The target was a cupin from Cyanobacteriota: MSERCLFRFGFIWIRQMSLLPGEATPWHYDLCHRITVVLQGHTLAIEYDDRMPTKNVTYKPVQIDWDKPSAHLHRAVNSSSEFYEELTIFFLDRPGLNPQPR

The starting nanobody, numbered sequentially along its chain, was: QVQLVESGGGLVQAGGSLRLSCTASGYTFSFPLMAWYRQAPGKERELVAAISIDGITRYADSVKGRFTISRDNTKNTVSLQMDSLKPEDTAVYYCNAISLQMSLSGDNVFWGQGTQVTVSS

The two are predicted to dock like this:
Amino acid sequence: MSERCLFRFGFIWIRQMSLLPGEATPWHYDLCHRITVVLQGHTLAIEYDDRMPTKNVTYKPVQIDWDKPSAHLHRAVNSSSEFYEELTIFFLDRPGLNPQPR
Amino acid sequence: QVQLVESGGGLVQAGGSLRLSCTASGYTFSFPLMAWYRQAPGKERELVAAISIDGITRYADSVKGRFTISRDNTKNTVSLQMDSLKPEDTAVYYCNAISLQMSLSGDNVFWGQGTQVTVSS
């Protein structure tokens, strides 16, 4: 996985992320409100660390989605033979999910 | 492990001032966002003030002109100067920070334990 910040000002943060064929993101949460823009690639497999089944997702060219926060620990796997690339636009001043301290 | 520790709360008379401070440990980068939230008994936690890594601020309408948020990125410290305090400001105040690194497994939103602010009339 490759990731970098392309833009930051105020409460807007834009992250670029890419996956070669067979690469995966680290296991993570998505606890912030965000827009995801798929720039390249068509398919991701979303794997969960709990009993939830793997979710296979297919994207339209330049698909743009509003993504709500999720409390599920997961990773994205590029299960295709194509390069995958997305932008994520974070809205940092909107409340996200708040995992309780343990 | 990332930990946020608040300090500076207490009891103050209406019209008085307090300065809250929060320091992050276990994180070597500057947070994209640091903030203060508050929660009064029986109420939902609400944003009081937020400050971006580049110093852009946002305030709740109820505190504009009375509260000032600031941060020190080299120490991962955020502060809230609270002036002209009112009884309505009585709450537990929580430090908040956001990380956007996927390599931090688990949470990317962090909270302190809270510090009590009580404003007497």
């Amino acid at each position: 996985m490759s990731e970098r910040c392309l833009f930051r000002f105020g409460f807007i943060w834009i992250r670029q992320m890419s996956l070669l064929p067979g690469e995966a993101t680290p296991w993570h949460y998505d606890l912030c409100h965000r827009i995801t823009v798929v720039l390249q690639g068509h398919t991701l497999a979303i794997e969960y660390d709990d009993r939830m089944p793997t979710k296979n997702v297919t994207y339209k060219p330049v698909q743009i989605d509003w993504d709500k926060p999720s409390a599920h620990l997961h990773r994205a796997v590029n299960s295709s033979s194509e390069f995958y690339e997305e932008l994520t636009i974070f809205f940092l001043d909107r409340p996200g999910l708040n995992p309780q301290p343990r | 492990q990332v930990q946020l520790v608040e300090s500076g709360g207490g009891l103050v008379q209406a019209g008085g001032s307090l300065r809250l401070s929060c320091t992050a440990s276990g994180y070597t980068f500057s947070f994209p966002l640091m903030a203060w939230y508050r929660q009064a008994p029986g109420k939902e936690r609400e944003l009081v003030a937020a400050i971006s890594i580049d110093g852009i601020t946002r305030y709740a309408d109820s505190v504009k002109g009375r509260f000032t948020i600031s941060r020190d990125n080299t120490k991962n410290t955020v502060s809230l100067q609270m002036d002209s305090l009112k009884p309505e400001d009585t709450a537990v105040y929580y430090c908040n920070a956001i990380s956007l690194q996927m390599s931090l497994s688990g949470d990317n939103v962090f909270w302190g334990q809270g510090t009590q602010v009580t404003v007497s009339s």

All structures and binding effects described here were computed, not measured.

## Mutant 1: D54V and M102E

In the starting nanobody, the first template, Asp54 of CDR2 hydrogen-bonded to the target's Gly10 backbone, while Met102 of CDR3 lay against target Met1, Arg15, Thr25, Pro26 and His28. The mutant was predicted to bind far worse and could not be placed reliably. The lost hydrogen-bonding group or the new charge could have been responsible.

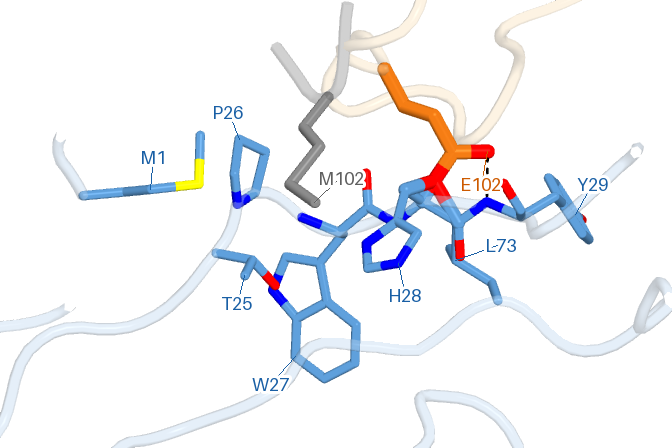
M102E, with the old side chain gray, the new one orange, and target residues including Met1, Pro26 and His28 blue. Only one of the repeated predictions is pictured each time, with dashes for its possible hydrogen bonds; some don't hold up in repeat predictions, and the text doesn't count them.

## Mutant 2: S52N and R58Y

In CDR2, Ser52 touched target Gly10, and Arg58 met target Phe11 and formed a salt bridge with Asp93. Predicted binding was far worse, with no dependable pose. Losing the salt bridge was a plausible cause, as was crowding at position 52.

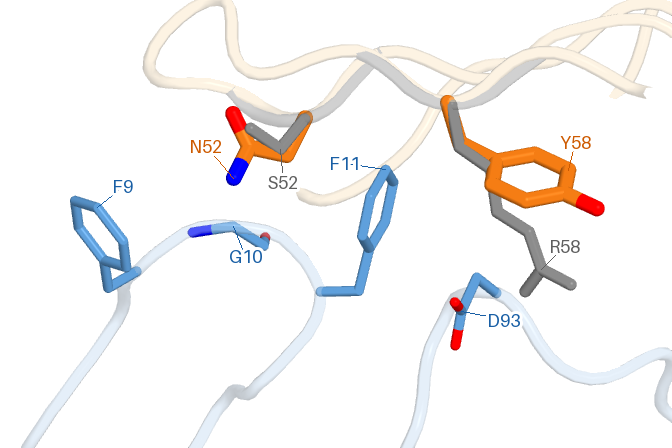
S52N and R58Y laid onto the template's pose, near target Gly10, Phe11 and Asp93.

## Mutant 3: D54N and S103I

These substitutions replaced Asp54, the partner of target Gly10, and Ser103, which grazed target Glu3 and Pro26. This mutant was also predicted to bind far worse and lacked a credible pose. Asparagine can still hydrogen-bond, so aspartate's charge may have mattered, although the isoleucine could equally have been responsible.

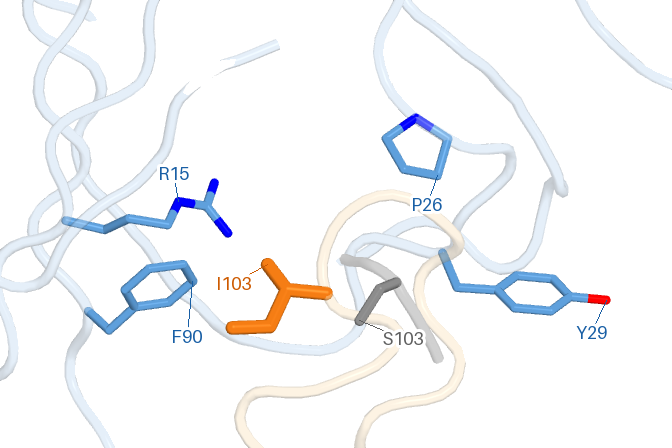
S103I laid onto the template's pose, with target Arg15, Pro26, Tyr29 and Phe90.

## Mutant 4: L33F and S105F

Leu33 of CDR1 rested on target Phe11 and Leu92, while Ser105 of CDR3 skimmed target Trp27. Predicted binding was about the same, so the template stayed. Phe33 kept leucine's partners and added target Asp93, but Phe105 found no lasting contact. The extra aromatic surface apparently offered little.

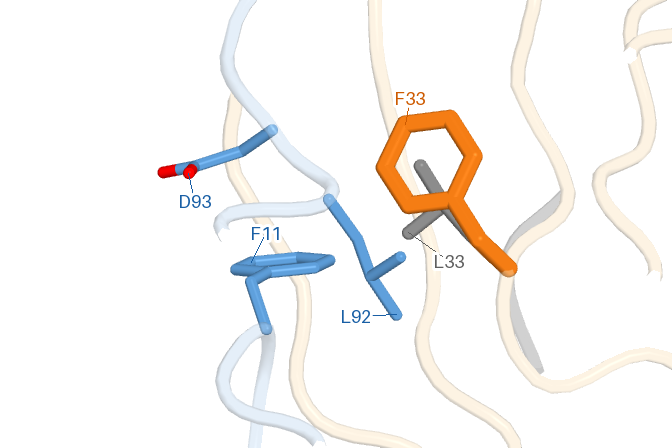
L33F beside target Phe11, Leu92 and Asp93.

## Mutant 5: I98K and S103R

In CDR3, Ile98 contacted target Cys32, and Ser103 lay at the edge of target Glu3 and Pro26. The pair was predicted to bind worse. Lys98 still reached Cys32, and Arg103 hydrogen-bonded to the target's Met1 backbone. The cost of partly burying a charge may have outweighed that bond.

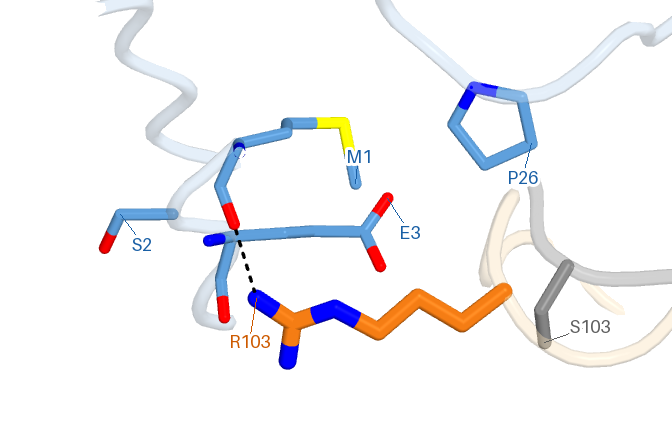
S103R near target Met1, Glu3 and Pro26.

## Mutant 6: S103N and L104W

Ser103 only brushed target Glu3 and Pro26, and neighboring Leu104 had no consistent partner. Predicted to bind better, this mutant became the template.

Asn103 remained peripheral, whereas Trp104 nestled among target Met1, Glu3, Arg15, Met17, Thr25, Pro26 and His28 and hydrogen-bonded to Glu3. A broad ring with a hydrogen-bond donor plausibly suited this partly polar patch, though its effect was not isolated. The pose also shifted: framework Tyr37 gained target Asp93 and Pro95, while binder Pro32, Ile53 and Ile98 lost their packing against target Trp13, Arg8 and Cys32, respectively.

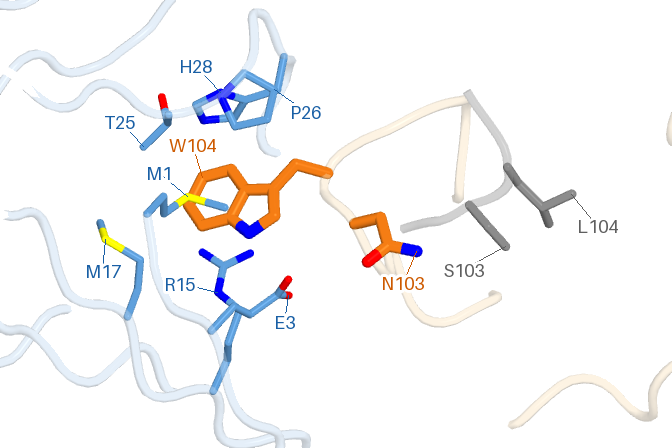
S103N and L104W, with the old binder laid onto the new pose, near target Glu3, Arg15, Pro26 and His28.

## Mutant 7: L33W and I98V

In the new template, Leu33 met target Phe11, Leu92 and Asp93, and Ile98 lay against target Leu92 and Pro95. The mutant was predicted to bind far worse, and no reliable pose emerged. Tryptophan may have overfilled a site that had earlier tolerated phenylalanine, or valine may have loosened the packing nearby.

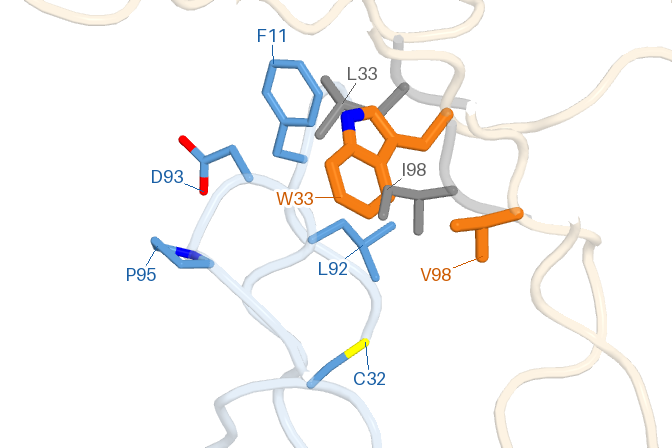
L33W and I98V with target Phe11, Leu92, Asp93 and Pro95.

## Mutant 8: S52L and L100P

Binder Ser52 sat against target Gly10 and Phe11, and Leu100 against target Arg8, Trp13 and Leu92. Binding was predicted to be far worse, with the placement uncertain. Leucine may have been too bulky at 52, and proline could have distorted CDR3.

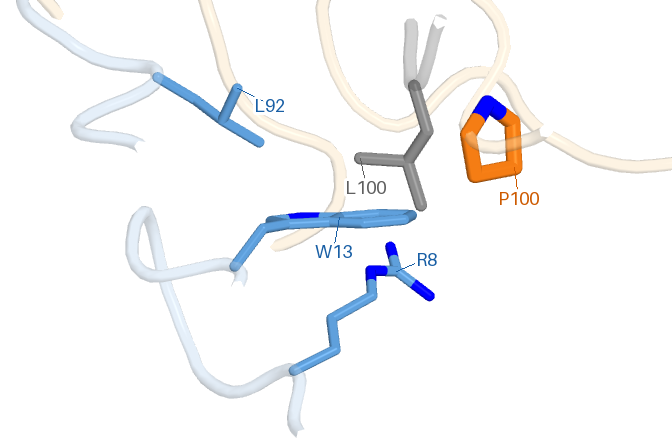
L100P beside target Arg8, Trp13 and Leu92.

## Mutant 9: D54T and W104M

Binder Asp54 now formed a salt bridge with target Arg8, touched Phe9 and bonded to the Gly10 backbone. Trp104 filled the patch around target Glu3 and His28. Replacing both gave far worse predicted binding and no trustworthy pose, probably because both anchors were weakened at once.

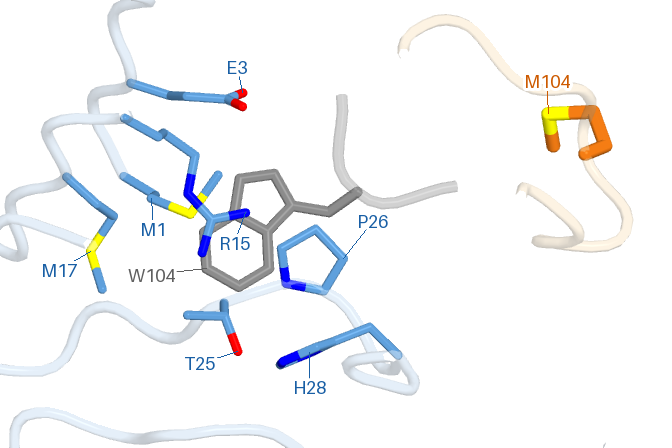
W104M laid onto the template's pose, among target Glu3, Arg15, Pro26 and His28.

## Mutant 10: N96D and L100D

In CDR3, Asn96 lightly touched target Pro95, while Leu100 leaned on target Arg8, Trp13 and Leu92. This mutant was predicted to bind worse. Asp96 stayed marginal, Asp100 kept only a faint contact with Arg8, and binder Ile98 and Val109 lost Pro95. Carboxylates were probably a poor match for this largely hydrophobic surface.

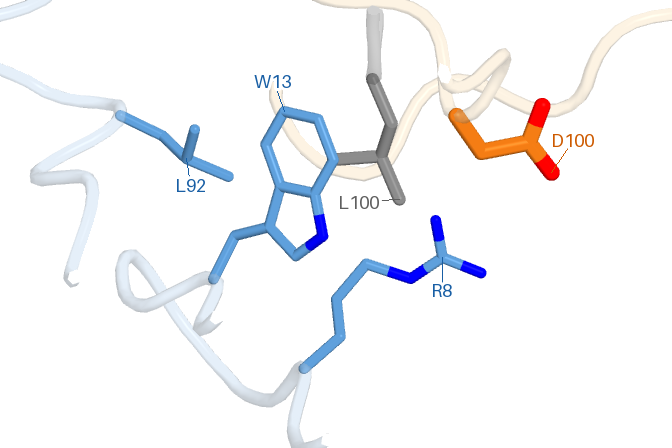
L100D with target Arg8, Trp13 and Leu92.

## Mutant 11: P32D and L33A

In CDR1, Pro32 grazed target Arg8, Gly10 and Leu92, and Leu33 covered target Phe11, Leu92 and Asp93. The mutant was predicted to bind better, and both substitutions were carried forward. Asp32 engaged Arg8 through a salt bridge and a backbone hydrogen bond, while Ala33 retained only Phe11. The new charge pair was a likely contributor, although the smaller alanine may also have helped the loop settle.

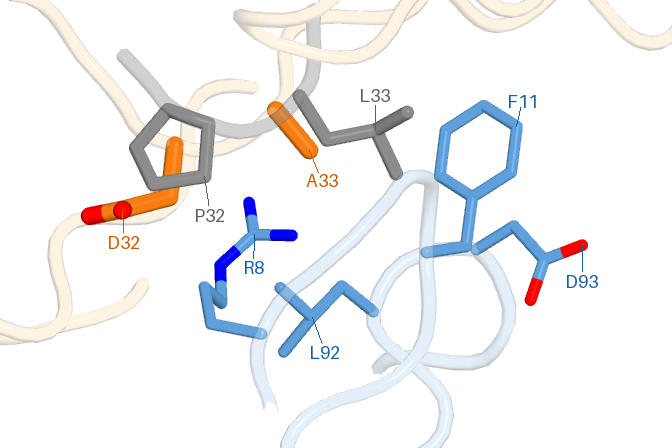
P32D and L33A beside target Arg8, Phe11, Leu92 and Asp93.

## Mutant 12: L100I and V109G

Binder Leu100 contacted target Trp13 and Leu92, and Val109 rested on target Leu31. Better predicted binding made this mutant the next template. Ile100 kept the same partners, and Gly109 scarcely reached Leu31. Elsewhere, binder Asp32, Ala33 and Asn96 gained packing against target Arg8, Leu92 and Pro95, respectively. This suggested a closer overall fit, which could not be assigned to either substitution alone.

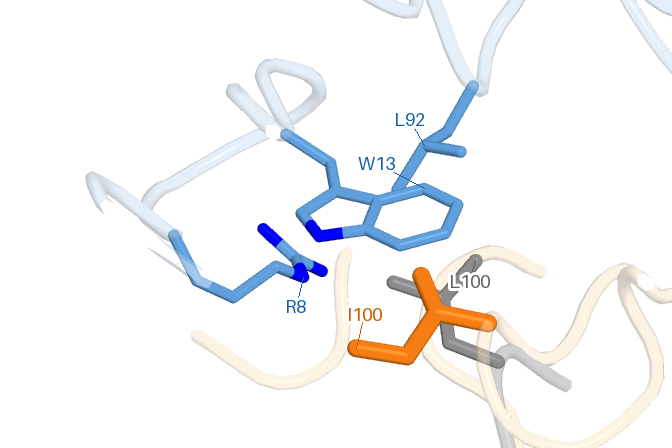
L100I near target Arg8, Trp13 and Leu92.

## Mutant 13: I51V and S52R

In CDR2, Ile51 made glancing contact with target Phe11, while Ser52 lay against both Gly10 and Phe11. The mutant was predicted to bind far worse and had no convincing pose. Every larger residue tried at 52 had fared this way, suggesting limited room, though each came with another substitution.

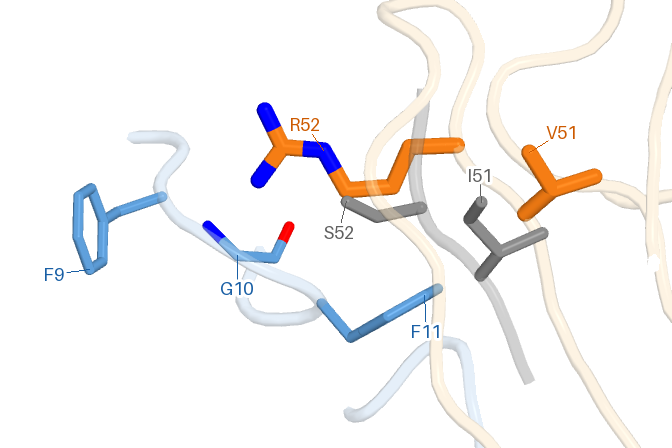
I51V and S52R beside target Phe9, Gly10 and Phe11.

## Mutant 14: I53M and N96D

Binder Ile53 just reached target Arg8, and Asn96 now pressed against target Pro95. Predicted binding was worse. Met53 added no firm contact, Asp96 loosened from Pro95, and binder Asp32 lost its packing and backbone hydrogen bond with Arg8. Together with mutant 10, this hinted that a negative charge at 96 was unfavorable.

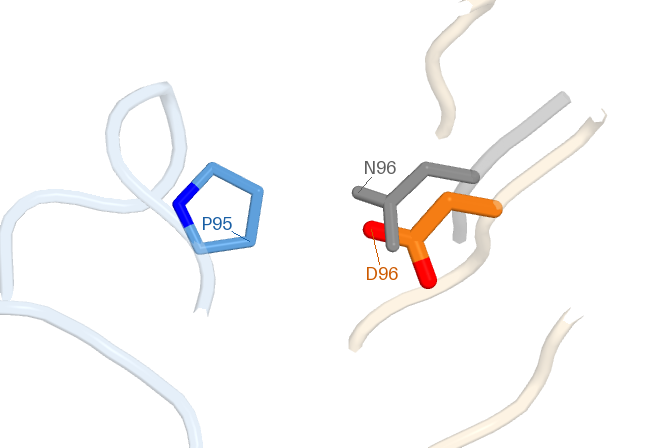
N96D next to target Pro95.

## Mutant 15: T57M and G106I

Binder Thr57 skimmed target Phe11, and Gly106 hovered by target Trp27, His28, Tyr29 and Leu73. The mutant was predicted to bind about as well as the template, which was retained. Met57 stayed peripheral, Ile106 settled against Tyr29 and Leu73, and binder Ser105 formed a backbone-to-backbone hydrogen bond with Tyr29. Framework Trp111 lost target Leu97, perhaps offsetting those gains.

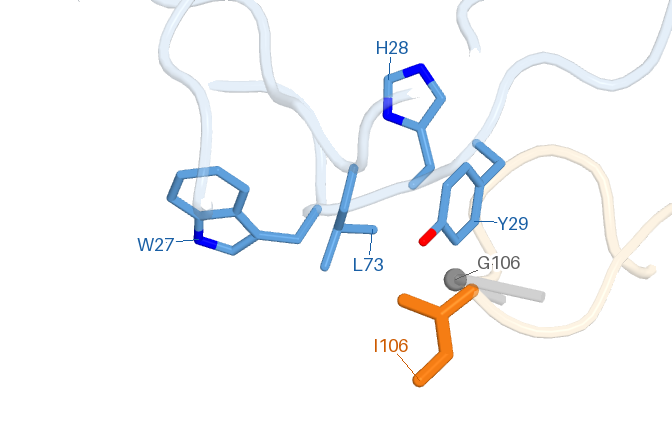
G106I with target Trp27, His28, Tyr29 and Leu73.

## Mutant 16: W104M and N108M

Binder Trp104 occupied its patch and hydrogen-bonded to target Glu3, while Asn108 lay against target Tyr29. The result was predicted to bind worse. Met104 covered much of the same surface and bonded to Glu3 through its backbone, but Met108 left Tyr29 and only brushed target Leu31. Binder Asp32 also loosened its hold on target Arg8. Flexible methionine may have been a weaker anchor than the rigid indole, though the other losses could have contributed.

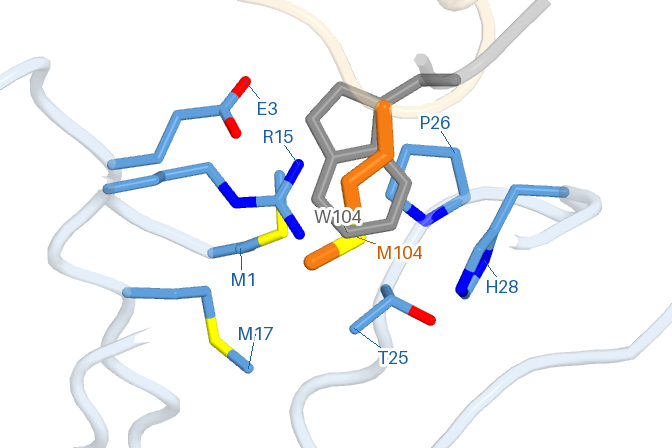
W104M among target Met1, Glu3, Arg15, Pro26 and His28.

## The final design and what the target favored

Mutant 12 was the best design overall and was predicted to bind far better than the start. It carried P32D, L33A, L100I, S103N, L104W and V109G.

Final sequence: QVQLVESGGGLVQAGGSLRLSCTASGYTFSFDAMAWYRQAPGKERELVAAISIDGITRYADSVKGRFTISRDNTKNTVSLQMDSLKPEDTAVYYCNAISIQMNWSGDNGFWGQGTQVTVSS

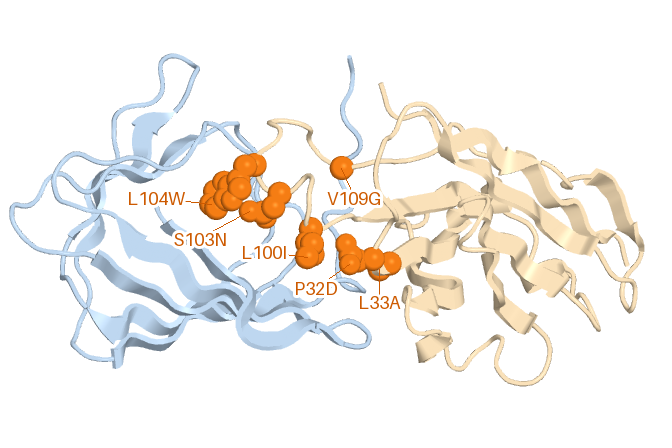
The final complex, with the target pale blue, the binder pale orange and side chains differing from the start as orange spheres.

The predictions favored aspartates at binder positions 32 and 54 to pair with target Arg8, and a large aromatic hydrogen-bond donor, tryptophan, at 104 for the patch around target Glu3, Arg15 and His28. They also favored keeping Arg58 opposite target Asp93 and a small Ser52 against target Gly10 and Phe11, with alanine sufficient at 33. Hydrophobic Ile98 and Ile100 covered target Trp13, Leu92 and Pro95, supported by framework Tyr37 and Trp111 around target Pro95 and Leu97.

Because substitutions came in pairs, individual preferences remained inferences. With that caveat, the predictions argued against enlarging Ser52, replacing Asp54 or Trp104, placing tryptophan at 33 or proline at 100, and introducing lysine at 98 or aspartate at 96 or 100.